# Designing an antibody Fv against an Alteromonadales transcriptional regulator

Target, an Alteromonadales transcriptional regulator (possibly a single domain): MSIKALQEAIKFSGGQAALADKLGKKQGHISMWIRRGKIPAEMVLKIEKVSNVPRHELRSDLYPPEEYCFLCRNVGHK

Starting Fv: VH: QVQLKQSGPGLVQPSQSLSITCTVSGFTSTNSSDHWVRQSPGKGLEWLGVIFADDDIYYNTPFTSRLSINKDNSKSQVFFKMNSLQSNDTAIYYCARQQSPDNAYIDYWGQGTLVTVSA VL: DILLTQSPVILSVSPGERVSFSCRASQSVYNYLHWYQQRTNGSPRLLIKYVSQPMSGIPSRFSGSGSGTDFTLSINSVESEDIADYYCQQVFYSPVTFGAGTKLELK

Folding the sequences together gives this model.
């Protein structure tokens, strides 16, 4: 949904390659997510943890802001 | 009533480690999350990290390389360790408890541990 | 990080006066905004949760209002025991952040 959130995570990490390394992925995966405008669902919480970019900014369709706050961990963490 | 009681040192030399034990008494629960917050004249109240009820741990970014939070539910204790202290780490350190996973607020605070890092 | 800007830095009032504390967030924190009181040499004490819900045992003279980015704590008739620092806190975003505080003092 928001390319801005992924770009902020990239900026925080020091570049696409740096973010990919933290996630156990290749830089090409990050490039593909940017081109598609969509982060894979399974990557959202991992990106949040390494970049402090909130899950609801990365994928608001999966994590509506009003339902998923940081301290509401049990709702967003099974 | 739930009470948080903190142990720990008053004076620490530069580059040494800080360890604080927070002991929880009263109506304790394994479904609680525990936070660490410090307060200094220069930076006010500064959230350091949390260990959630499910054992997932988050640290505030500036502290990720030198902060460790652990717990022992059988003793109702939460442990804080921070390495490589410098003079700007002088602060009052608090443990604070989020009593229920359904509540997005921190209910209880410890008495604080004043930590002074000598020059 | 979410910046919480509290104003004014100091409130000087006479007993019995109404006082308001402002907290503004750099982006919406929804209703995940809490207020704390801290007396001299004391730990922070949660006063108001979720913008407007007083904790058990909090005197009725304390109230909170606001939404999104603009929040207010009010004391409708200040008493001497209310002399303290007051902080807002947001818990919606990681990291949890606090405002710099407003000091309440008596004239």
């Amino acid at each position: 949904m928001s390319i801005k959130a992924l770009q902020e995570a990239i900026k925080f990490s020091g570049g696409q390659a740096a973010l990919a390394d933290k996630l156990g992925k290749k830089q090409g995966h990050i490039s593909m997510w940017i081109r598609r405008g969509k982060i894979p669902a399974e990557m959202v919480l991992k990106i949040e943890k390494v970049s402090n970019v909130p899950r609801h900014e990365l994928r608001s369709d999966l994590y509506p802001p009003e339902e998923y706050c940081f301290l509401c961990r049990n709702v967003g963490h099974k | 009533q739930v009470q948080l009681k903190q142990s720990g040192p008053g004076l620490v030399q530069p580059s040494q480690s800080l360890s604080i034990t927070c002991t929880v008494s009263g109506f304790t629960s394994t479904n609680s999350s525990d936070h660490w917050v410090r307060q200094s004249p220069g930076k006010g109240l500064e959230w350091l990290g949390v260990i959630f009820a499910d054992d997932d741990i988050y640290y505030n970014t500036p502290f990720t390389s030198r902060l460790s939070i652990n717990k022992d539910n059988s003793k109702s204790q939460v442990f804080f360790k921070m390495n490589s202290l410098q003079s700007n780490d002088t602060a009052i350190y608090y443990c604070a408890r989020q009593q229920s996973p359904d509540n997005a607020y921190i209910d209880y605070w410890g008495q604080g541990t004043l930590v002074t890092v000598s020059a | 990080d979410i910046l919480l800007t509290q104003s004014p830095v100091i409130l000087s009032v006479s007993p019995g006066e109404r006082v308001s504390f402002s907290c503004r967030a750099s982006q919406s924190v929804y209703n995940y905004l809490h207020w704390y009181q801290q007396r001299t040499n004391g730990s922070p004490r949660l006063l108001i949760k979720y913008v407007s819900q007083p904790m058990s045992g909090i005197p009725s003279r304390f109230s909170g209002s606001g939404s999104g980015t603009d929040f207010t704590l009010s004391i409708n008739s200040v008493e001497s025991e209310d002399i303290a620092d007051y902080y807002c806190q947001q818990v919606f975003y990681s990291p949890v952040t606090f405002g710099a505080g407003t000091k309440l003092e008596l004239k």

The site comprised Phe12 and much of the stretch from Lys49 to Val75, partly helix and mostly loop. All structures and outcomes came from computation, and none from experiment.

Binder residues carry H: (heavy) or L: (light), target residues have no prefix, and numbering is sequential along each chain. Each design was made from, and compared with, the best so far, called the incumbent.

## CDR-H2 and the light-chain loops

Design 1 put leucine in place of H:Tyr58, threonine in place of L:Tyr32 and glycine in place of L:Val96. Their original contacts were unknown, since the starting Fv had no reliable pose. The design underperformed in silico and was dropped. It could not be placed either, so contacts offered no explanation.

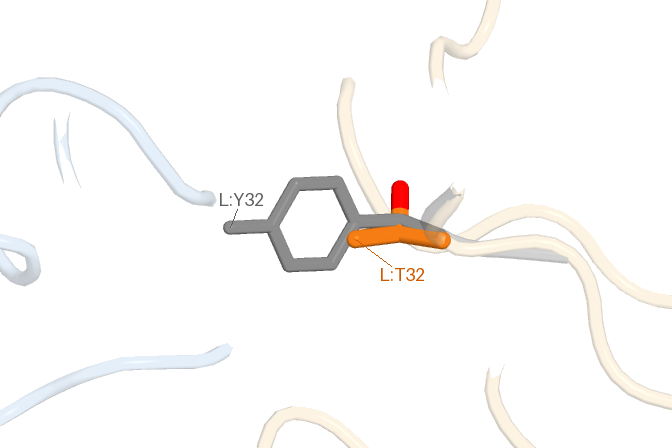
Threonine in place of L:Tyr32, with the old side chain gray and the new orange; target residues, blue elsewhere, are too distant to appear. The close-ups each come from a single predicted structure, whose polar contacts are dashed; some don't hold up in repeat predictions, and the text doesn't count them.

Design 2, also made from the start, had tryptophan in place of H:Asp56 and leucine in place of L:Phe92. The calculation favored it, and it became the incumbent. A defined pose emerged, with H:Trp56 hydrogen-bonded to the backbones of Glu48 and Ser51 and resting against residues including Lys49, Phe70 and Arg73. L:Leu92 touched Pro65 and Cys69, while its backbone hydrogen-bonded to His56 and the Phe70 backbone. A broad indole plausibly covered this partly nonpolar surface better than aspartate, although neither mutation was tested alone.

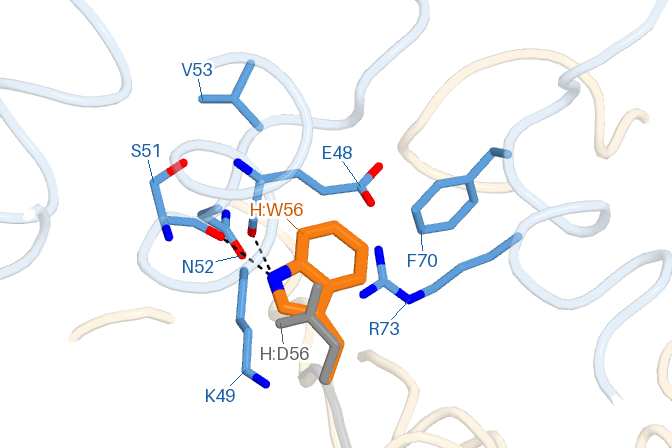
Tryptophan in place of H:Asp56, with Glu48, Lys49, Ser51, Phe70 and Arg73.

Design 3 combined valine in place of H:His35, glutamine in place of H:Trp56 and tryptophan in place of L:Val91. H:Trp56 had covered the patch around Lys49, and the other two had touched Leu71. The design underperformed badly, with no dependable pose. Losing the indole or crowding Leu71 could have been responsible.

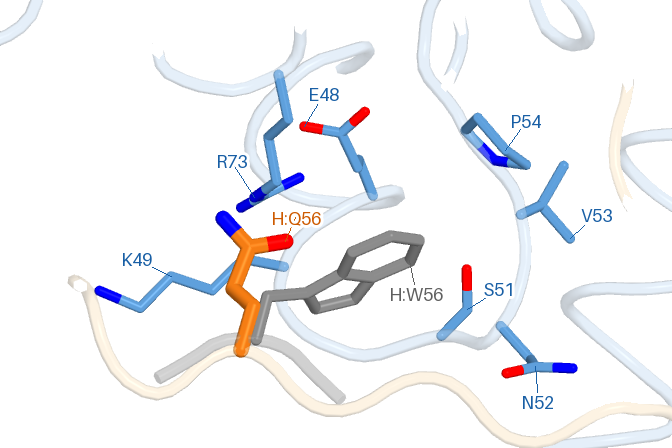
Glutamine in place of H:Trp56, with Glu48, Lys49, Asn52 and Arg73.

Design 4 carried only tryptophan in place of H:Tyr58, which had lain against Asn52 and Phe70. It was disfavored, and its placement was uncertain. The position may have suited tyrosine's particular size and shape, consistent with the smaller leucine in design 1.

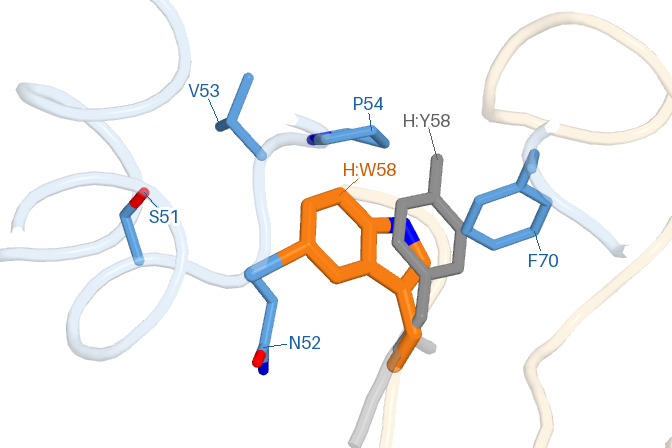
Tryptophan in place of H:Tyr58, with Asn52, Pro54 and Phe70.

Design 5 put proline in place of L:Ser94, a CDR-L3 residue that had hydrogen-bonded to Glu57 and touched Phe70. It outperformed the incumbent in silico and was kept. Proline gave up the hydrogen bond and sat against His56 and Phe70. Elsewhere H:Phe52 reached Leu71, while H:Ala104 left it and H:Pro101 released Asn74 and Val75. The proline ring probably supplied nonpolar surface while stiffening the loop.

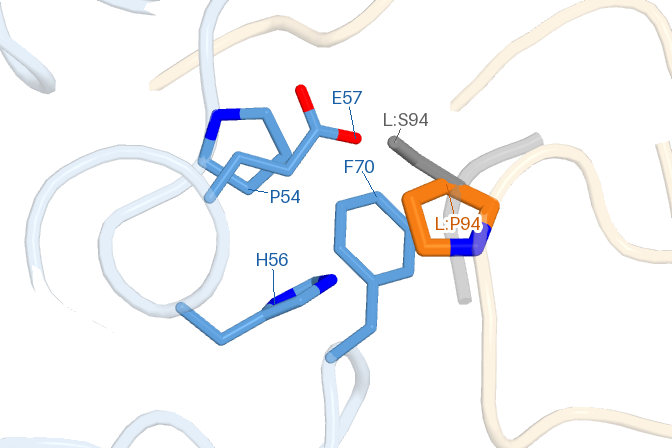
Proline in place of L:Ser94, with Pro54, His56, Glu57 and Phe70.

## The CDR3 loops and the surroundings of Leu71

Design 6 had glutamine in place of H:Asp102, which had grazed Cys72 and Asn74, and methionine in place of L:Leu92, which had touched Pro65. The calculation strongly disfavored it and gave no trustworthy pose. Flexible methionine may have fitted less snugly than branched leucine, but the two effects could not be separated.

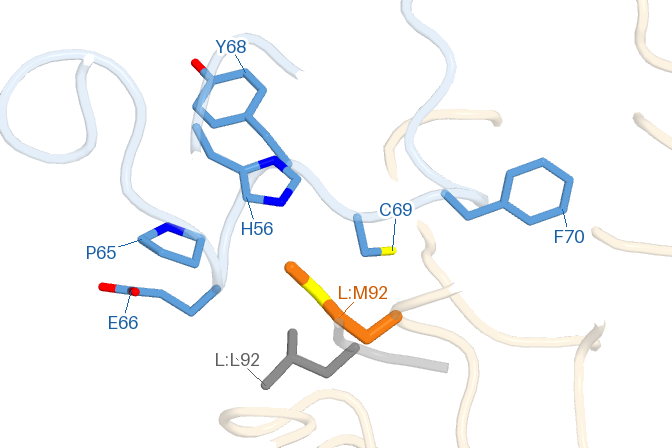
Methionine in place of L:Leu92, with His56, Pro65, Cys69 and Phe70.

Design 7 paired tryptophan in place of H:Phe52 with serine in place of L:Tyr93. The phenylalanine, in CDR-H2, had contacted Phe70, Leu71 and Arg73; the tyrosine had met Pro65. The pair was favored and carried forward. H:Trp52 retained those contacts and added a hydrogen bond to Asn52, while L:Ser93 formed one to Glu57. The pose shifted: H:Trp56 traded Glu48 and Ser51 for Val50, H:Tyr58 reached Phe12, and L:Tyr30 met Pro65. Either new hydrogen bond, or the repacking, might have supplied the gain.

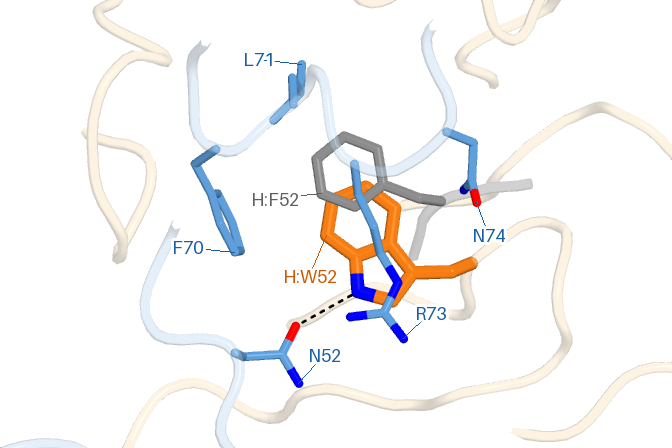
Tryptophan in place of H:Phe52, with Asn52, Phe70, Leu71 and Arg73.

Design 8 altered CDR-H3, with asparagine in place of H:Asp102, glutamine in place of H:Asn103 and phenylalanine in place of H:Ile106. The aspartate had only brushed Val75, and the others Leu71. This design outperformed the incumbent in silico and replaced it. H:Phe106 settled against Leu71, and H:Pro101 regained Val75. H:Asn102 stayed marginal, and H:Gln103 found no lasting partner. Better burial of hydrophobic Leu71 by the larger ring seemed a likely reason, though no design isolated it.

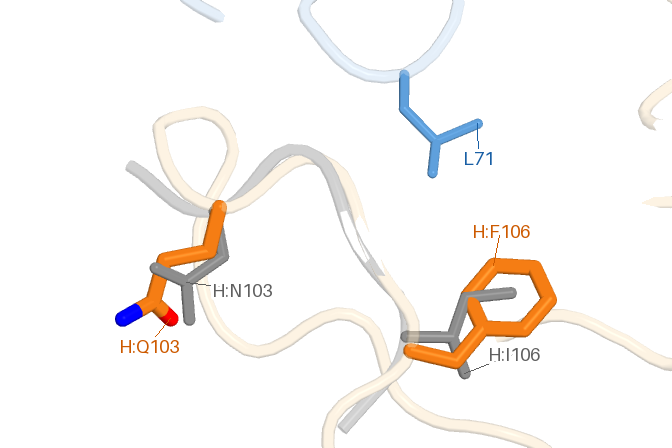
Phenylalanine in place of H:Ile106 and glutamine in place of H:Asn103, with Leu71.

## The CDR1 loops and the rim

Design 9 put glutamate in place of H:Ser33, which had skimmed Asn74, and glycine in place of L:Ser93, the partner of Glu57. It underperformed by a wide margin and lacked a credible pose. Glycine removed a hydrogen-bonding hydroxyl and may have loosened CDR-L3; the added charge could also have hurt.

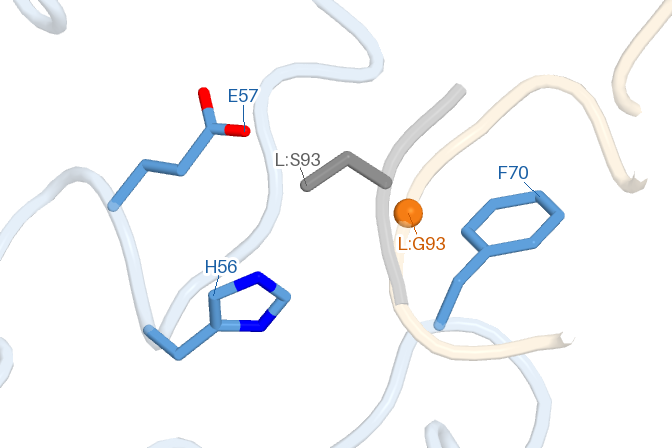
Glycine in place of L:Ser93, with His56, Glu57 and Phe70.

Design 10 had isoleucine in place of both H:His35, which had flanked Leu71, and L:Tyr30, which had covered Pro65 and Glu66. It was heavily disfavored, and its contacts could not be assigned. Branched side chains were perhaps poor substitutes for flat rings.

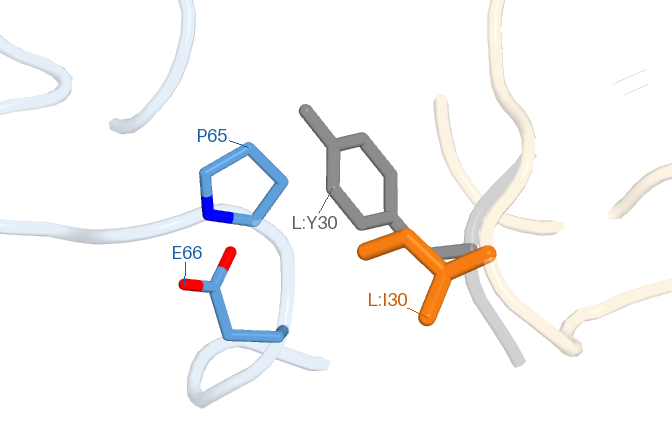
Isoleucine in place of L:Tyr30, with Pro65 and Glu66.

Design 11 introduced glutamate in place of H:Asp54, the salt-bridge partner of Arg73, and leucine in place of L:Tyr30, beside Pro65 and Glu66. It underperformed severely, without a settled pose. Charge was conserved, so glutamate's extra length or the loss of aromatic packing against proline may have mattered.

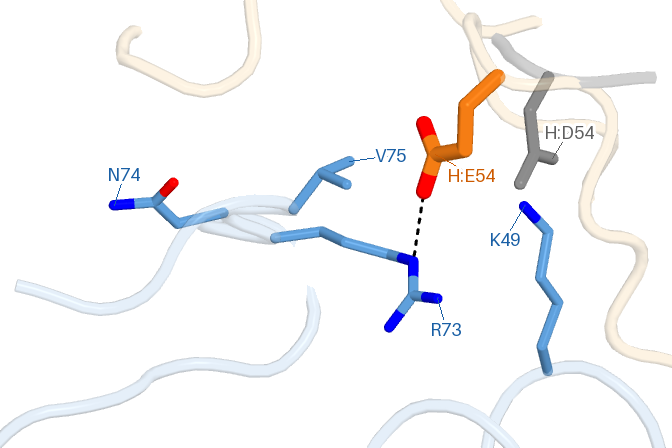
Glutamate in place of H:Asp54, with Lys49, Arg73, Asn74 and Val75.

Design 12 combined glutamine in place of H:Ala53 with phenylalanine in place of both L:Tyr30 and L:Ser93. The alanine had scarcely reached Asn74, the tyrosine had met Pro65 and Glu66, and the serine had bonded to Glu57. The calculation disfavored it sharply and left its position unresolved. Keeping a ring at L:30 did not suffice; lost hydroxyls or added bulk were possible causes.

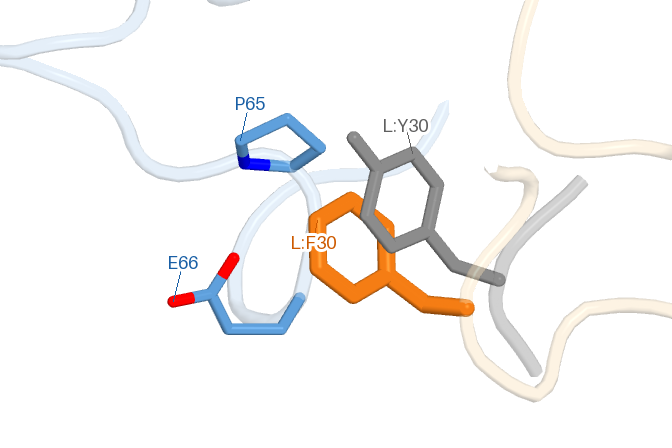
Phenylalanine in place of L:Tyr30, with Pro65 and Glu66.

## Along Phe70 to Val75

Design 13 had tyrosine in place of H:Phe106 and proline in place of L:Val91. Both original residues had touched Leu71, and the valine had shared a backbone hydrogen bond with Phe70. The design greatly underperformed and could not be placed reliably. Proline may have distorted the backbone pairing, or the hydroxyl may have been costly to bury beside Leu71.

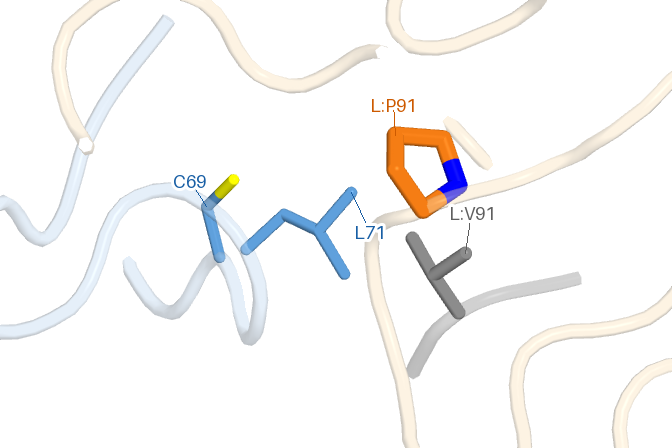
Proline in place of L:Val91, with Cys69 and Leu71.

Design 14 put serine in place of H:Asp54, which had paired with Arg73, and leucine in place of H:Pro101, which had rested on Asn74 and Val75. It was strongly disfavored, with an uncertain pose. Neutral serine could not form the salt bridge, and leucine may have relaxed CDR-H3.

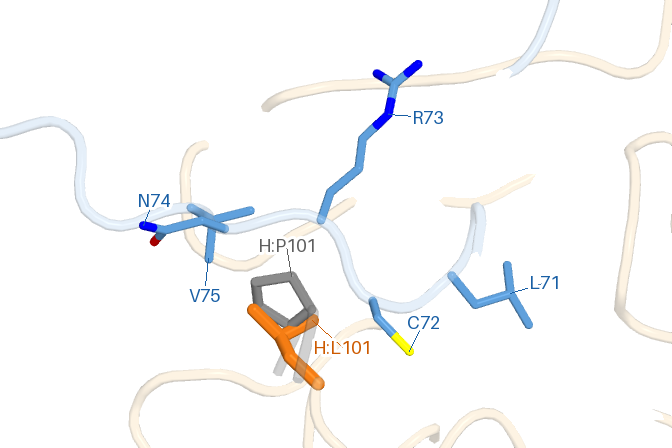
Leucine in place of H:Pro101, with Leu71 through Val75.

Design 15 carried only threonine in place of H:Pro101, the neighbor of Asn74 and Val75. It underperformed markedly in silico, and no clear pose remained. This single mutation suggested that proline's ring held CDR-H3 in a useful shape, which could also account for design 14.

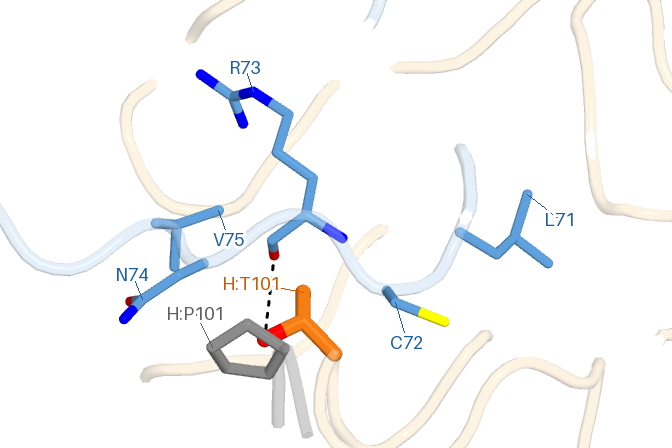
Threonine in place of H:Pro101, with Leu71 through Val75.

## The whole interface

Design 8 was the best overall: VH: QVQLKQSGPGLVQPSQSLSITCTVSGFTSTNSSDHWVRQSPGKGLEWLGVIWADDWIYYNTPFTSRLSINKDNSKSQVFFKMNSLQSNDTAIYYCARQQSPNQAYFDYWGQGTLVTVSA VL: DILLTQSPVILSVSPGERVSFSCRASQSVYNYLHWYQQRTNGSPRLLIKYVSQPMSGIPSRFSGSGSGTDFTLSINSVESEDIADYYCQQVLSPPVTFGAGTKLELK

It held the mutations from designs 2, 5, 7 and 8 and far outperformed the start in silico. Its interface was predicted with moderate confidence, and real binding remained untested.

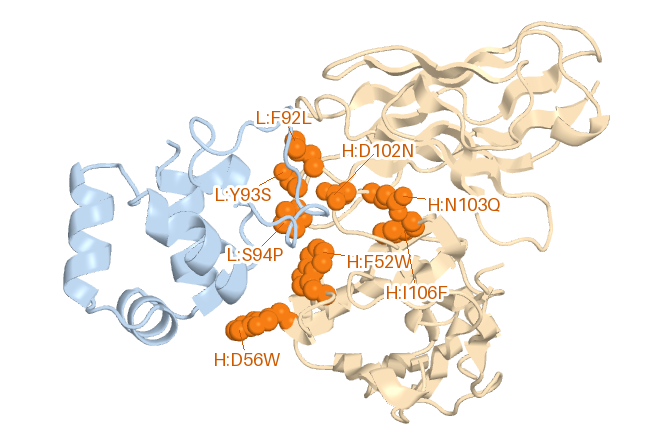
The final complex, with the target pale blue, the binder pale orange and side chains differing from the start as orange spheres.

The predictions favored a largely aromatic and nonpolar enclosure for Phe70 and Leu71. H:Trp47, H:Tyr58, L:Pro94 and L:Val96 met Phe70; H:His35, H:Gln98, H:Phe106 and L:Val91 met Leu71; and H:Trp52 spanned both. Hydrogen bonds from L:Tyr32, H:Gln98 and the main chain of L:Val91 and L:Leu92 secured the target loop's backbone.

Around that core, they favored broad rings at H:56 and L:30, a short acid at H:54 facing Arg73, a small hydrogen-bond donor at L:93 facing Glu57, and proline at H:101. Single mutations argued against threonine at H:101 and tryptophan at H:58. Combined mutations argued, less directly, against removing rings from H:35, H:56 or L:30, replacing L:Val91 or L:Leu92, and disturbing the partners of Arg73 and Glu57.